# Shaping a two-helix minibinder against a Woeseia dehydrogenase domain

The target, a prephenate/arogenate dehydrogenase domain-containing protein from Woeseia sp.: MQLLIKSSLKTQEKARVKAEGQGGGQTALVIGGAGRMGNWFVEFMKSQGFDVHVADPNTNGETENTFSNWQETNDNYDVTVVAAPLRESAAILSQMLAITRTGLIFDIGSLKAPFKETLKQMAEKGMQVASIHPMFGPNTDLLSGKHIIFMDVGSDQSLEKVQKLFESTTANKLRCL

The starting minibinder: MEELDEIEEEFERIAIKAFRELYEAAARLPNTEESIRLILEIFRLQIKVEEAFYDELDRRRRR

A model of the two together, with the target as the first chain:
């Protein structure tokens, strides 16, 4: 009985996310997409209707949509998710600031201080940048009762855009100023 | 310099685990305005602890 109920709820959550997703016709890059949380975001963005590409040193770049180095990708993604390990994410964000990378960019880092100032500088430069803290693990199928913190780094409009990506989910969306 | 890198890595590992456990414990409470405020306070605490730690590292690396 409980297993059948749990399986039905899992199916309903996936159907709701897909039906209400905001990604149709858009492209996304997930940097660190071969990692555990990165892969969760690859699948999440696909479920939203995005055409998803992956950049990760742990890939061989064997397909058109995977890259071993994000700097090999074109600067034309609608959304870029920075899901690399903490030190790599800090370096990636600094490099994106230097080249003024376009599109909506957000990180999912578990700690923020190593790159929080970089994010603020990106926002001051007019880049579309936000920062989130998903308070759930990479094996999470149901977001009911889970929390996502949305951290303001100086672009309310960008934070609202990232929050909108999750509006189709049952996750609790918490804004932190 | 190598010692500071090791300290930084250990801090990051421990802090990530410790705050995740606090968030998980807080998330077991019913989802009320008070429990949401608690989760946000834990996050604000995390940021303060991070800033204090990285400010100290920066001072040591710049001297």
């Amino acid at each position: 009985m409980q297993l059948l109920i749990k399986s039905s709820l899992k199916t309903q959550e996936k159907a709701r996310v897909k039906a209400e997703g905001q990604g149709g016709g858009q492209t996304a890059l997930v940097i660190g997409g071969a990692g555990r949380m990165g892969n969760w975001f690859v699948e999440f963005m696909k479920s939203q209707g995005f055409d998803v590409h992956v950049a990760d040193p742990n890939t061989n770049g064997e397909t058109e949509n995977t890259f071993s180095n994000w700097q090999e990708t074109n600067d034309n993604y609608d959304v870029t998710v920075v899901a690399a390990p903490l030190r790599e994410s800090a370096a990636i964000l600094s490099q994106m600031l230097a080249i003024t990378r376009t599109g909506l960019i957000f990180d999912i880092g578990s700690l923020k201080a190593p790159f929080k100032e970089t994010l603020k500088q990106m926002a001051e430069k007019g880049m579309q940048v936000a920062s989130i803290h998903p308070m759930f693990g990479p094996n999470t199928d149901l977001l009911s009762g889970k929390h996502i913190i949305f951290m303001d780094v100086g672009s309310d409009q960008s934070l609202e855009k990232v929050q909108k990506l999750f509006e189709s989910t049952t996750a609790n969306k918490l804004r932190c100023l | 310099m190598e010692e500071l890198d090791e300290i930084e890595e250990e801090f990051e590992r421990i802090a990530i685990k410790a705050f995740r456990e606090l968030y998980e414990a807080a998330a077991r409470l019913p989802n009320t305005e008070e429990s949401i405020r608690l989760i946000l306070e834990i996050f604000r605490l995390q940021i303060k602890v991070e800033e204090a730690f990285y400010d100290e590292l920066d001072r040591r690396r710049r001297r």

The target's site includes a stretch from S110 to K116, with L86 and R87 nearby. It continues across a strand surface bearing H133, H147, I149, M151 and N172 to C176, bordered by loop residues M135, G145 and K146. The binder is 63 residues long, so higher numbers always belong to the target.

All structures and binding effects here come from computation, not measurement. Each mutant is built on and compared with the template, meaning the best design so far.

## The edges of the site

Mutant 1. True or false: would D5→W + N31→Q + Y54→A outperform the template?

Result: False, the two are predicted to tie. In the binder's loop, Q31 hydrogen-bonds to H147 where N31 bonded to N172. W5 finds no lasting partner, and A54 gives up the tyrosine's contact with A113 and P114, which therefore seems dispensable here.

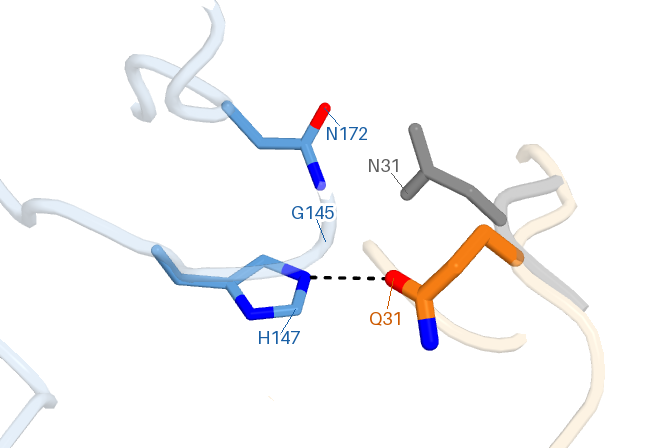
N31→Q near G145, H147 and N172, with the old side chain gray, the new one orange and target residues blue. Throughout, dashed lines are the polar contacts of just the one model drawn; the text goes by what most predictions agree on, which may be fewer bonds.

Mutant 2. Would dropping D5→E + E8→K + I36→P from the panel mean missing a better binder?

Result: No, predicted binding is about the same. K8 loses the salt bridge to R87, but E5 forms one, perhaps compensating. P36 lies against L174, as the isoleucine did.

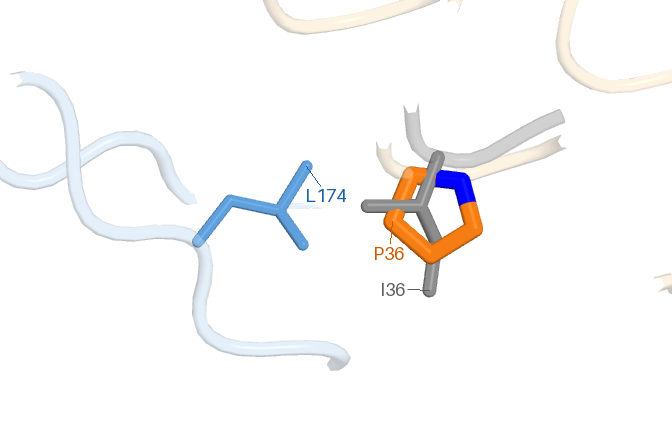
I36→P beside the target's L174.

Mutant 3. Does E8→H + E12→W + Y23→M hold the target as well as the template does?

Result: Yes, about as well, by prediction. M23 preserves the tyrosine's contacts with H133 and M135. W12 only grazes L111, whereas E12 lay against both L86 and L111. H8 loses the R87 salt bridge, suggesting that this pairing is optional.

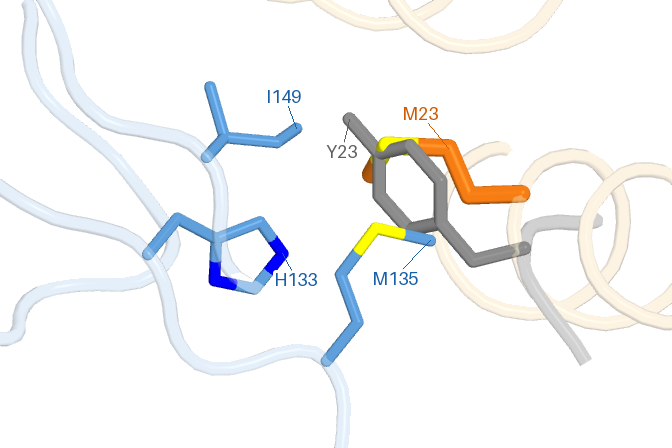
Y23→M with H133, M135 and I149.

## The S110–K116 stretch and the strand surface

Mutant 4. Does I16→R + A27→H + E51→D damage binding?

Result: It does; predicted binding suffers. R16 still touches L111 and hydrogen-bonds to S110, H27 bonds to H147, and D51 retains the K116 salt bridge. However, F43 leaves H133 and N31 loses its bond to N172. Placing a charge beside greasy L111 may also cost more than the new bonds repay.

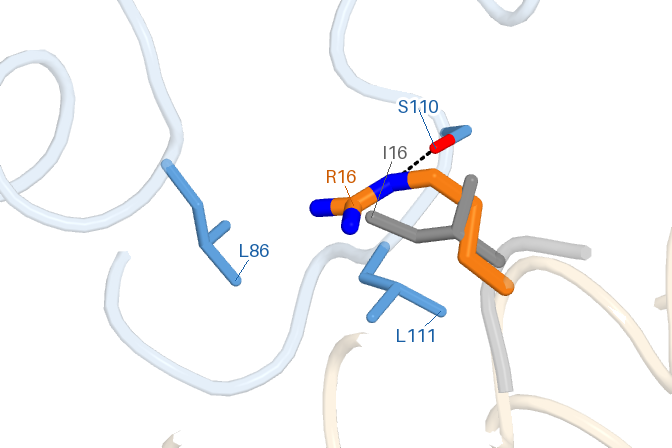
I16→R with L86, S110 and L111.

Mutant 5. True or false: would I16→K + E50→L + E51→Q beat the template?

Result: False, it is predicted to bind far worse. E50, on helix 2, hydrogen-bonds to the backbone of K112 and A113. Leucine's side chain cannot, and it loses touch with the target. K16 leaves S110 and L111, and Q51 forfeits the K116 salt bridge. Any of these losses could contribute.

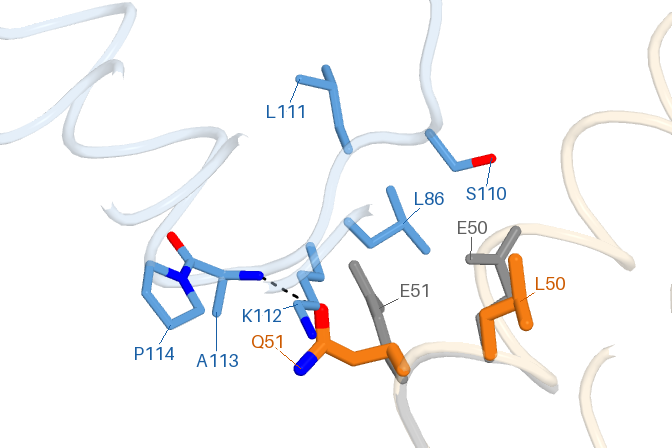
E50→L + E51→Q near L86 and S110 to P114, with the old binder overlaid on the new pose.

Mutant 6. Would leaving out A15→Y + R44→Q + E50→K mean overlooking a better binder?

Result: No, modelled binding falls sharply. The binder shifts, and K50 lies against L86, without the glutamate's backbone bonds. Lysine donates hydrogen bonds, so it is a poor partner for backbone NH groups. Y15 loses the alanine's contact with L111, while Q44, like the arginine, only brushes C176.

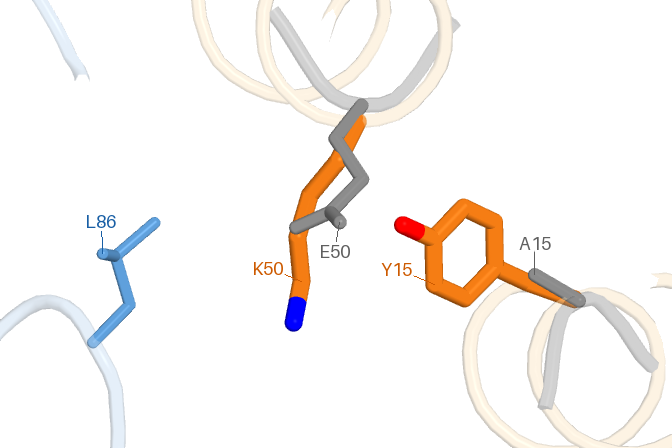
E50→K + A15→Y and the target's L86, with the old binder overlaid on the new pose.

Mutant 7. Does L40→F + R44→Q + E51→I keep the template's grip?

Result: No, its predicted grip is weaker. F40 adds R175 to the leucine's contacts with L174 and C176, while Q44 drifts off the target. Uncharged I51 cannot pair with K116, a plausible cause, though not an isolated one.

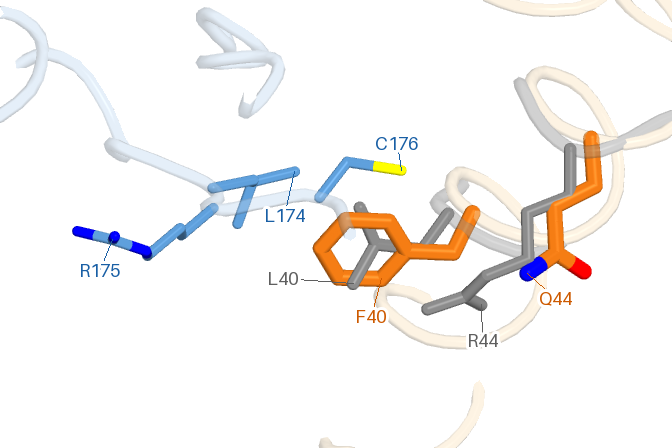
L40→F + R44→Q beside L174, R175 and C176.

Mutant 8. Is E8→D + I39→E + F43→L harmful to binding?

Result: It is; predicted binding collapses, and no reliable complex emerges. In the template, I39 rests against M135, H147 and L174, and F43 spans K112, H133, I149, M151 and C176. Adding a charge and removing the ring probably spoil this largely hydrophobic core.

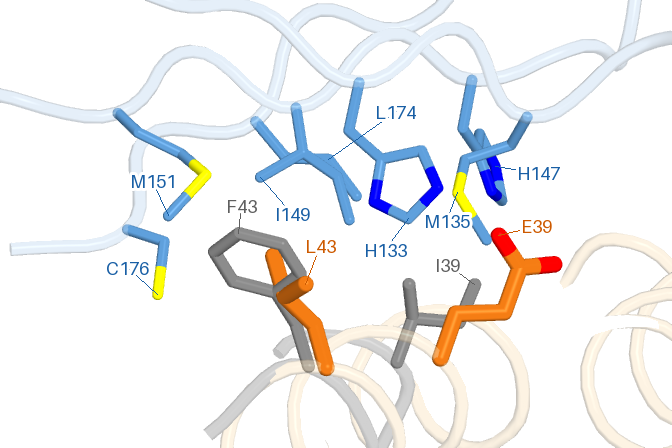
F43→L + I39→E with H133, M135, H147, I149, M151, L174 and C176.

## Around H133, M135 and H147

Mutant 9. True or false: would E8→Q + Y23→S + I36→N outperform the template?

Result: True, it is predicted to bind better. N36, early in helix 2, stays against L174 and adds a hydrogen bond to H147. Q8 gives up the R87 salt bridge, and S23 only skims M135, where tyrosine covered both it and H133. The new bond or reduced bulk may help. All three swaps enter the template.

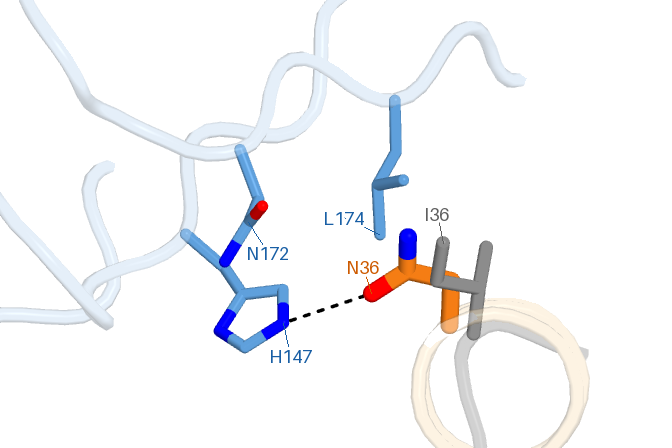
I36→N with H147, N172 and L174.

Mutant 10. Would dropping F19→S + A27→P + I42→L mean missing a better binder?

Result: Yes, keep it; predicted binding improves. F19 had no lasting target contact, but the small hydroxyl of S19 bonds to H133. P27 nestles against G145 and K146, where alanine merely brushed H147. L42, like I42, has no steady partner. S23 settles against M135, although N36 loses its H147 bond. Helix 1 appears to fit more closely, and all three swaps are carried forward.

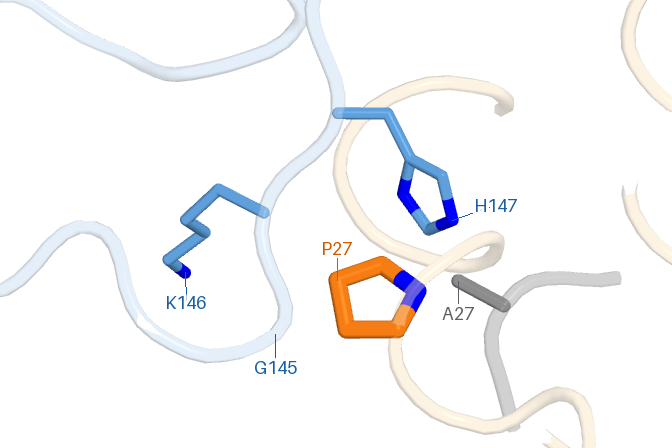
A27→P beside G145, K146 and H147.

## Along both helical faces

Mutant 11. Does A26→I + R44→E + E50→K hold on as well as the template?

Result: No, it is predicted to hold far less well. I26 makes fuller contact with M135 and H147, and E44 still touches C176. K50 bonds to the S110 backbone, apparently a poor substitute for the glutamate's bonds to K112 and A113.

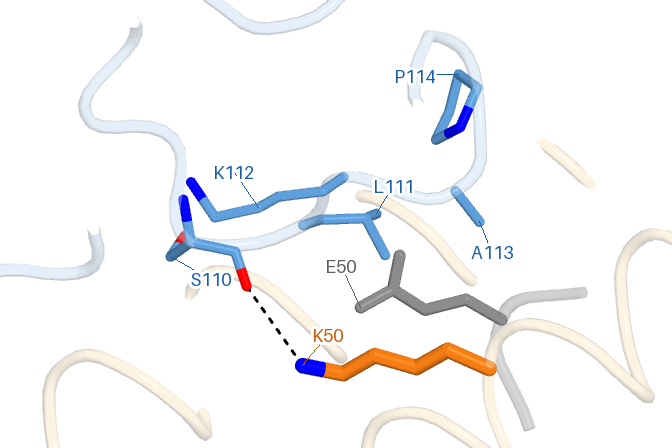
E50→K along the target's S110 to P114.

Mutant 12. Does E9→L + E12→R + Q46→H impair binding?

Result: It does; computed binding declines. R12 keeps the contact with L86 but brings positive charge close to R87, and L9 loses a faint contact with that arginine. H46 touches L111 but lacks the glutamine's bond to the S110 backbone. Repulsion and the lost bond are both plausible causes.

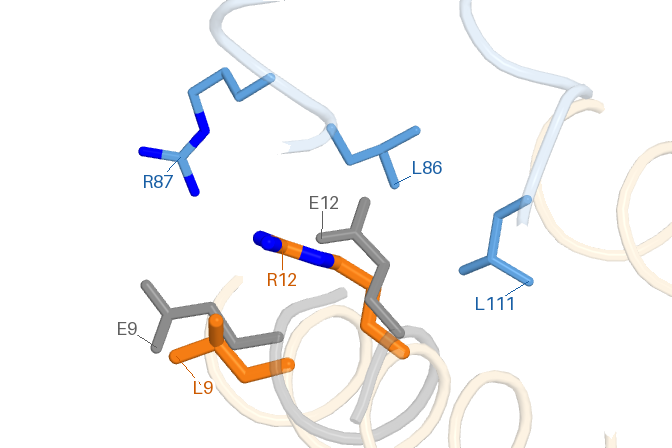
E12→R + E9→L near L86, R87 and L111.

Mutant 13. True or false: would Q8→E + S19→K + P27→G surpass the template?

Result: False, it is predicted to fall short. E8 restores the R87 salt bridge, but G27 loses the proline's snug contact with G145 and K146. The long K19 trades the H133 hydrogen bond for one to the S110 backbone, possibly displacing Q46, which loses its own bond there.

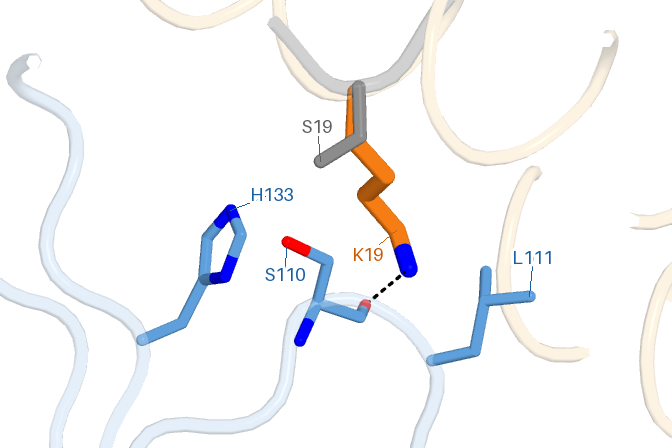
S19→K with S110, L111 and H133.

Mutant 14. Would omitting S23→Y + P27→M + K48→R mean passing over a better binder?

Result: No, predicted binding drops steeply. Y23 reaches F136 as well as M135, M27 keeps K146 but loses G145, and position 48 still has no steady partner. The contacts hardly explain so large a fall, though bulkier side chains may hinder the close approach of helix 1.

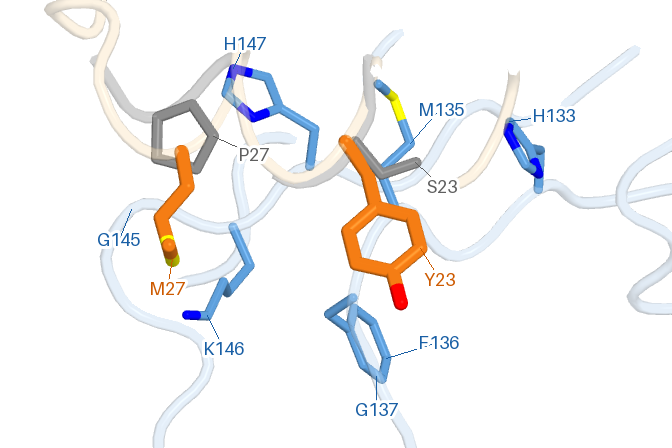
S23→Y + P27→M among H133, M135 to G137 and G145 to H147.

Mutant 15. Does E3→R + E10→D + D58→A still hold the target as well?

Result: Yes, predicted binding is essentially unchanged. None of these positions steadily touches the target before or after, which probably explains why their charge and size matter little.

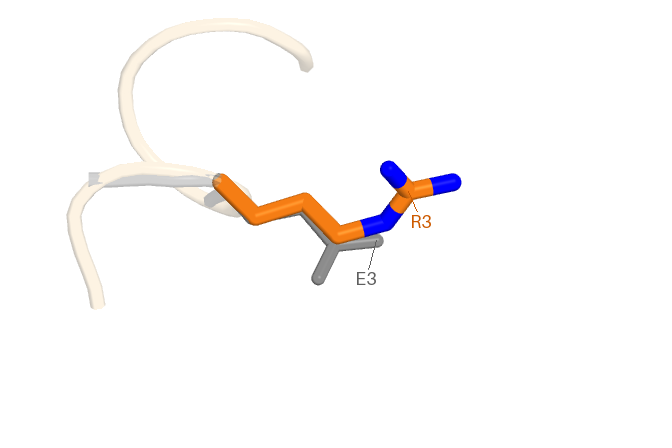
E3→R, with no target residue near enough to draw.

Mutant 16. Does L40→F + E50→L + Y54→A damage binding?

Result: It does, severely, by prediction, leaving no trustworthy model of the complex. The swaps replace a leucine fitted against I149 and L174 to C176, the backbone-bonding glutamate, and the tyrosine covering A113 and P114. Y54→A was tolerated in mutant 1, so suspicion falls more on the other two.

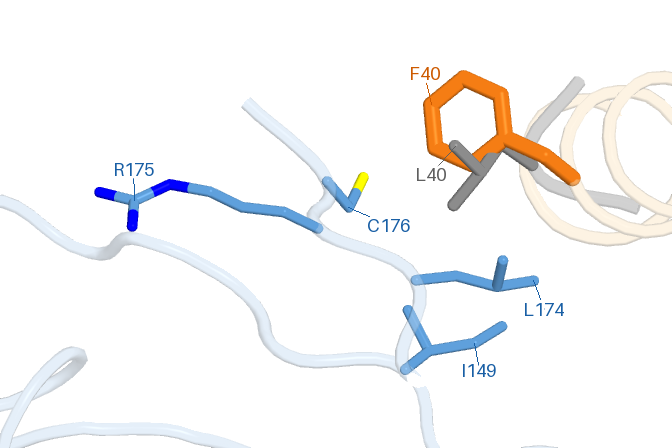
L40→F with I149, L174, R175 and C176.

Mutant 17. True or false: would E12→K + A15→Y + N31→R outdo the template?

Result: False, its modelled binding is much weaker. Position 12 moves from L86 to L111, and R31 loses a faint contact with N172. Y15 only grazes L111, where alanine sat closely. Both mutants with Y15 fare badly, hinting that there is little room here.

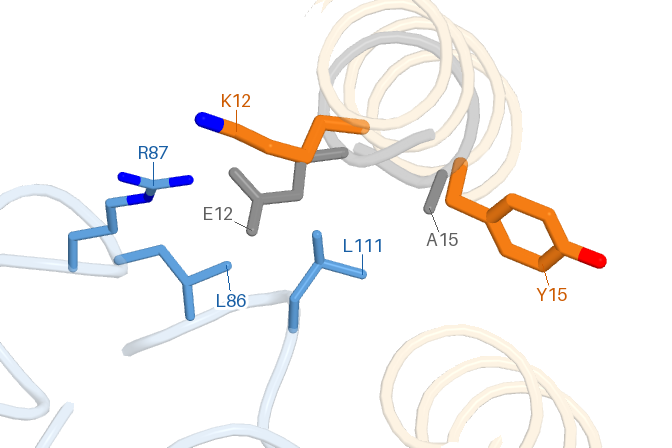
E12→K + A15→Y near L86, R87 and L111.

Mutant 18. Would discarding A26→V + I39→V + R44→G mean losing a better binder?

Result: No, predicted binding weakens. V26 gains contact with M135 and H147, but the shorter V39 no longer reaches H147. G44 leaves C176, and F43 loses M151. The core is probably less well filled, and glycine may also loosen helix 2.

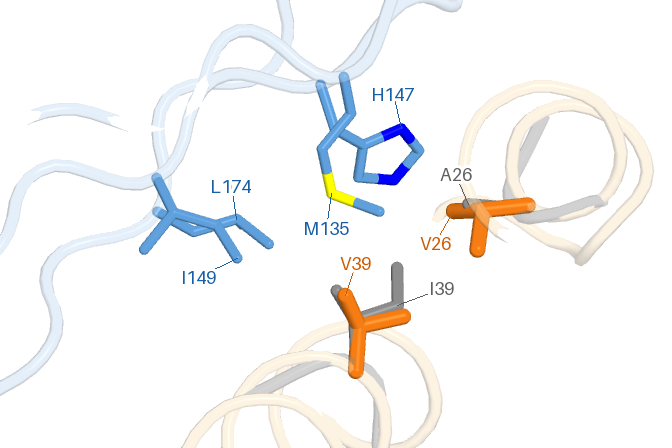
I39→V + A26→V with M135, H147, I149 and L174.

Mutant 19. Does I16→V + A26→P + E50→Y bind as well as the template?

Result: No, it is predicted to bind far less well. V16 and Y50 both keep contact with L111, but the backbone bonds to K112 and A113 vanish. P26 has no steady partner and may distort helix 1. S19 switches from H133 to S110, and the binder's R20 approaches the target's like-charged R36.

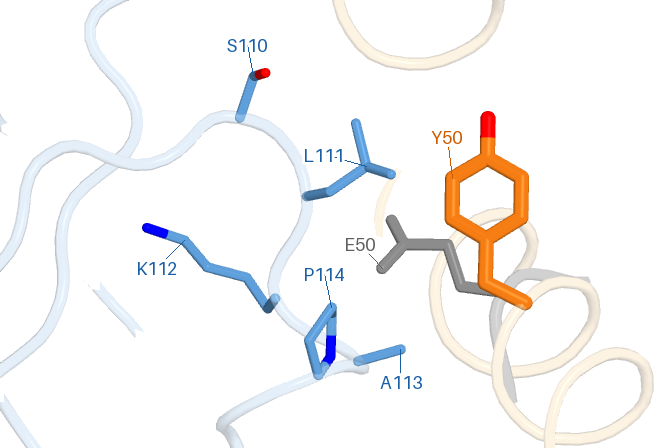
E50→Y along the target's S110 to P114.

## What the target wants

The best design is mutant 10, which carries E8→Q + F19→S + Y23→S + A27→P + I36→N + I42→L. It has a confidently modelled interface and is predicted to bind far better than the start.

Its sequence: MEELDEIQEEFERIAIKASRELSEAAPRLPNTEESNRLILELFRLQIKVEEAFYDELDRRRRR

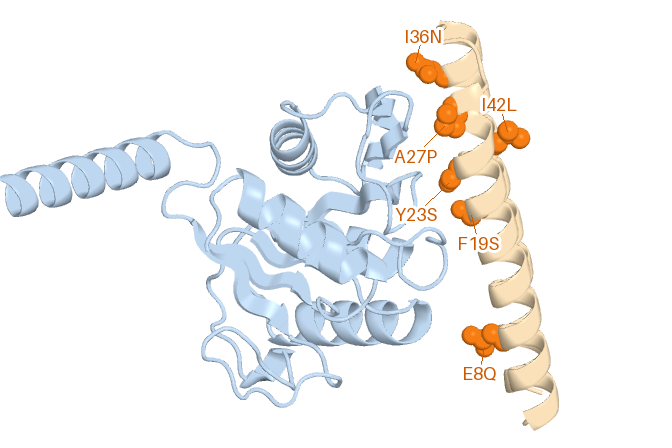
The final complex, with the target pale blue, the binder pale orange and side chains that differ from the start as orange spheres.

Because swaps came in threes, each position's role is an inference. On helix 2, the predictions favor a hydrophobic core of I39, L40 and aromatic F43 over the strand surface. Beside it, they favor polar side chains matched to the S110–K116 stretch: Q46 for the S110 backbone, E51 for K116, and especially E50 for the backbone of K112 and A113. Every mutant replacing E50 is predicted to bind far worse.

On helix 1, the predictions favor compact side chains: A15 and hydrophobic I16 against L111, S19 bonding to H133, S23 against M135, and P27 against G145 and K146. The R87 salt bridge appears optional, and positions 3, 10 and 58 tolerate the swaps tried.

The predictions argue against losing the glutamate at 50, charging or shrinking the core, placing positive charge at 12 or 16, and adding bulk at 15, 19, 23 or 27.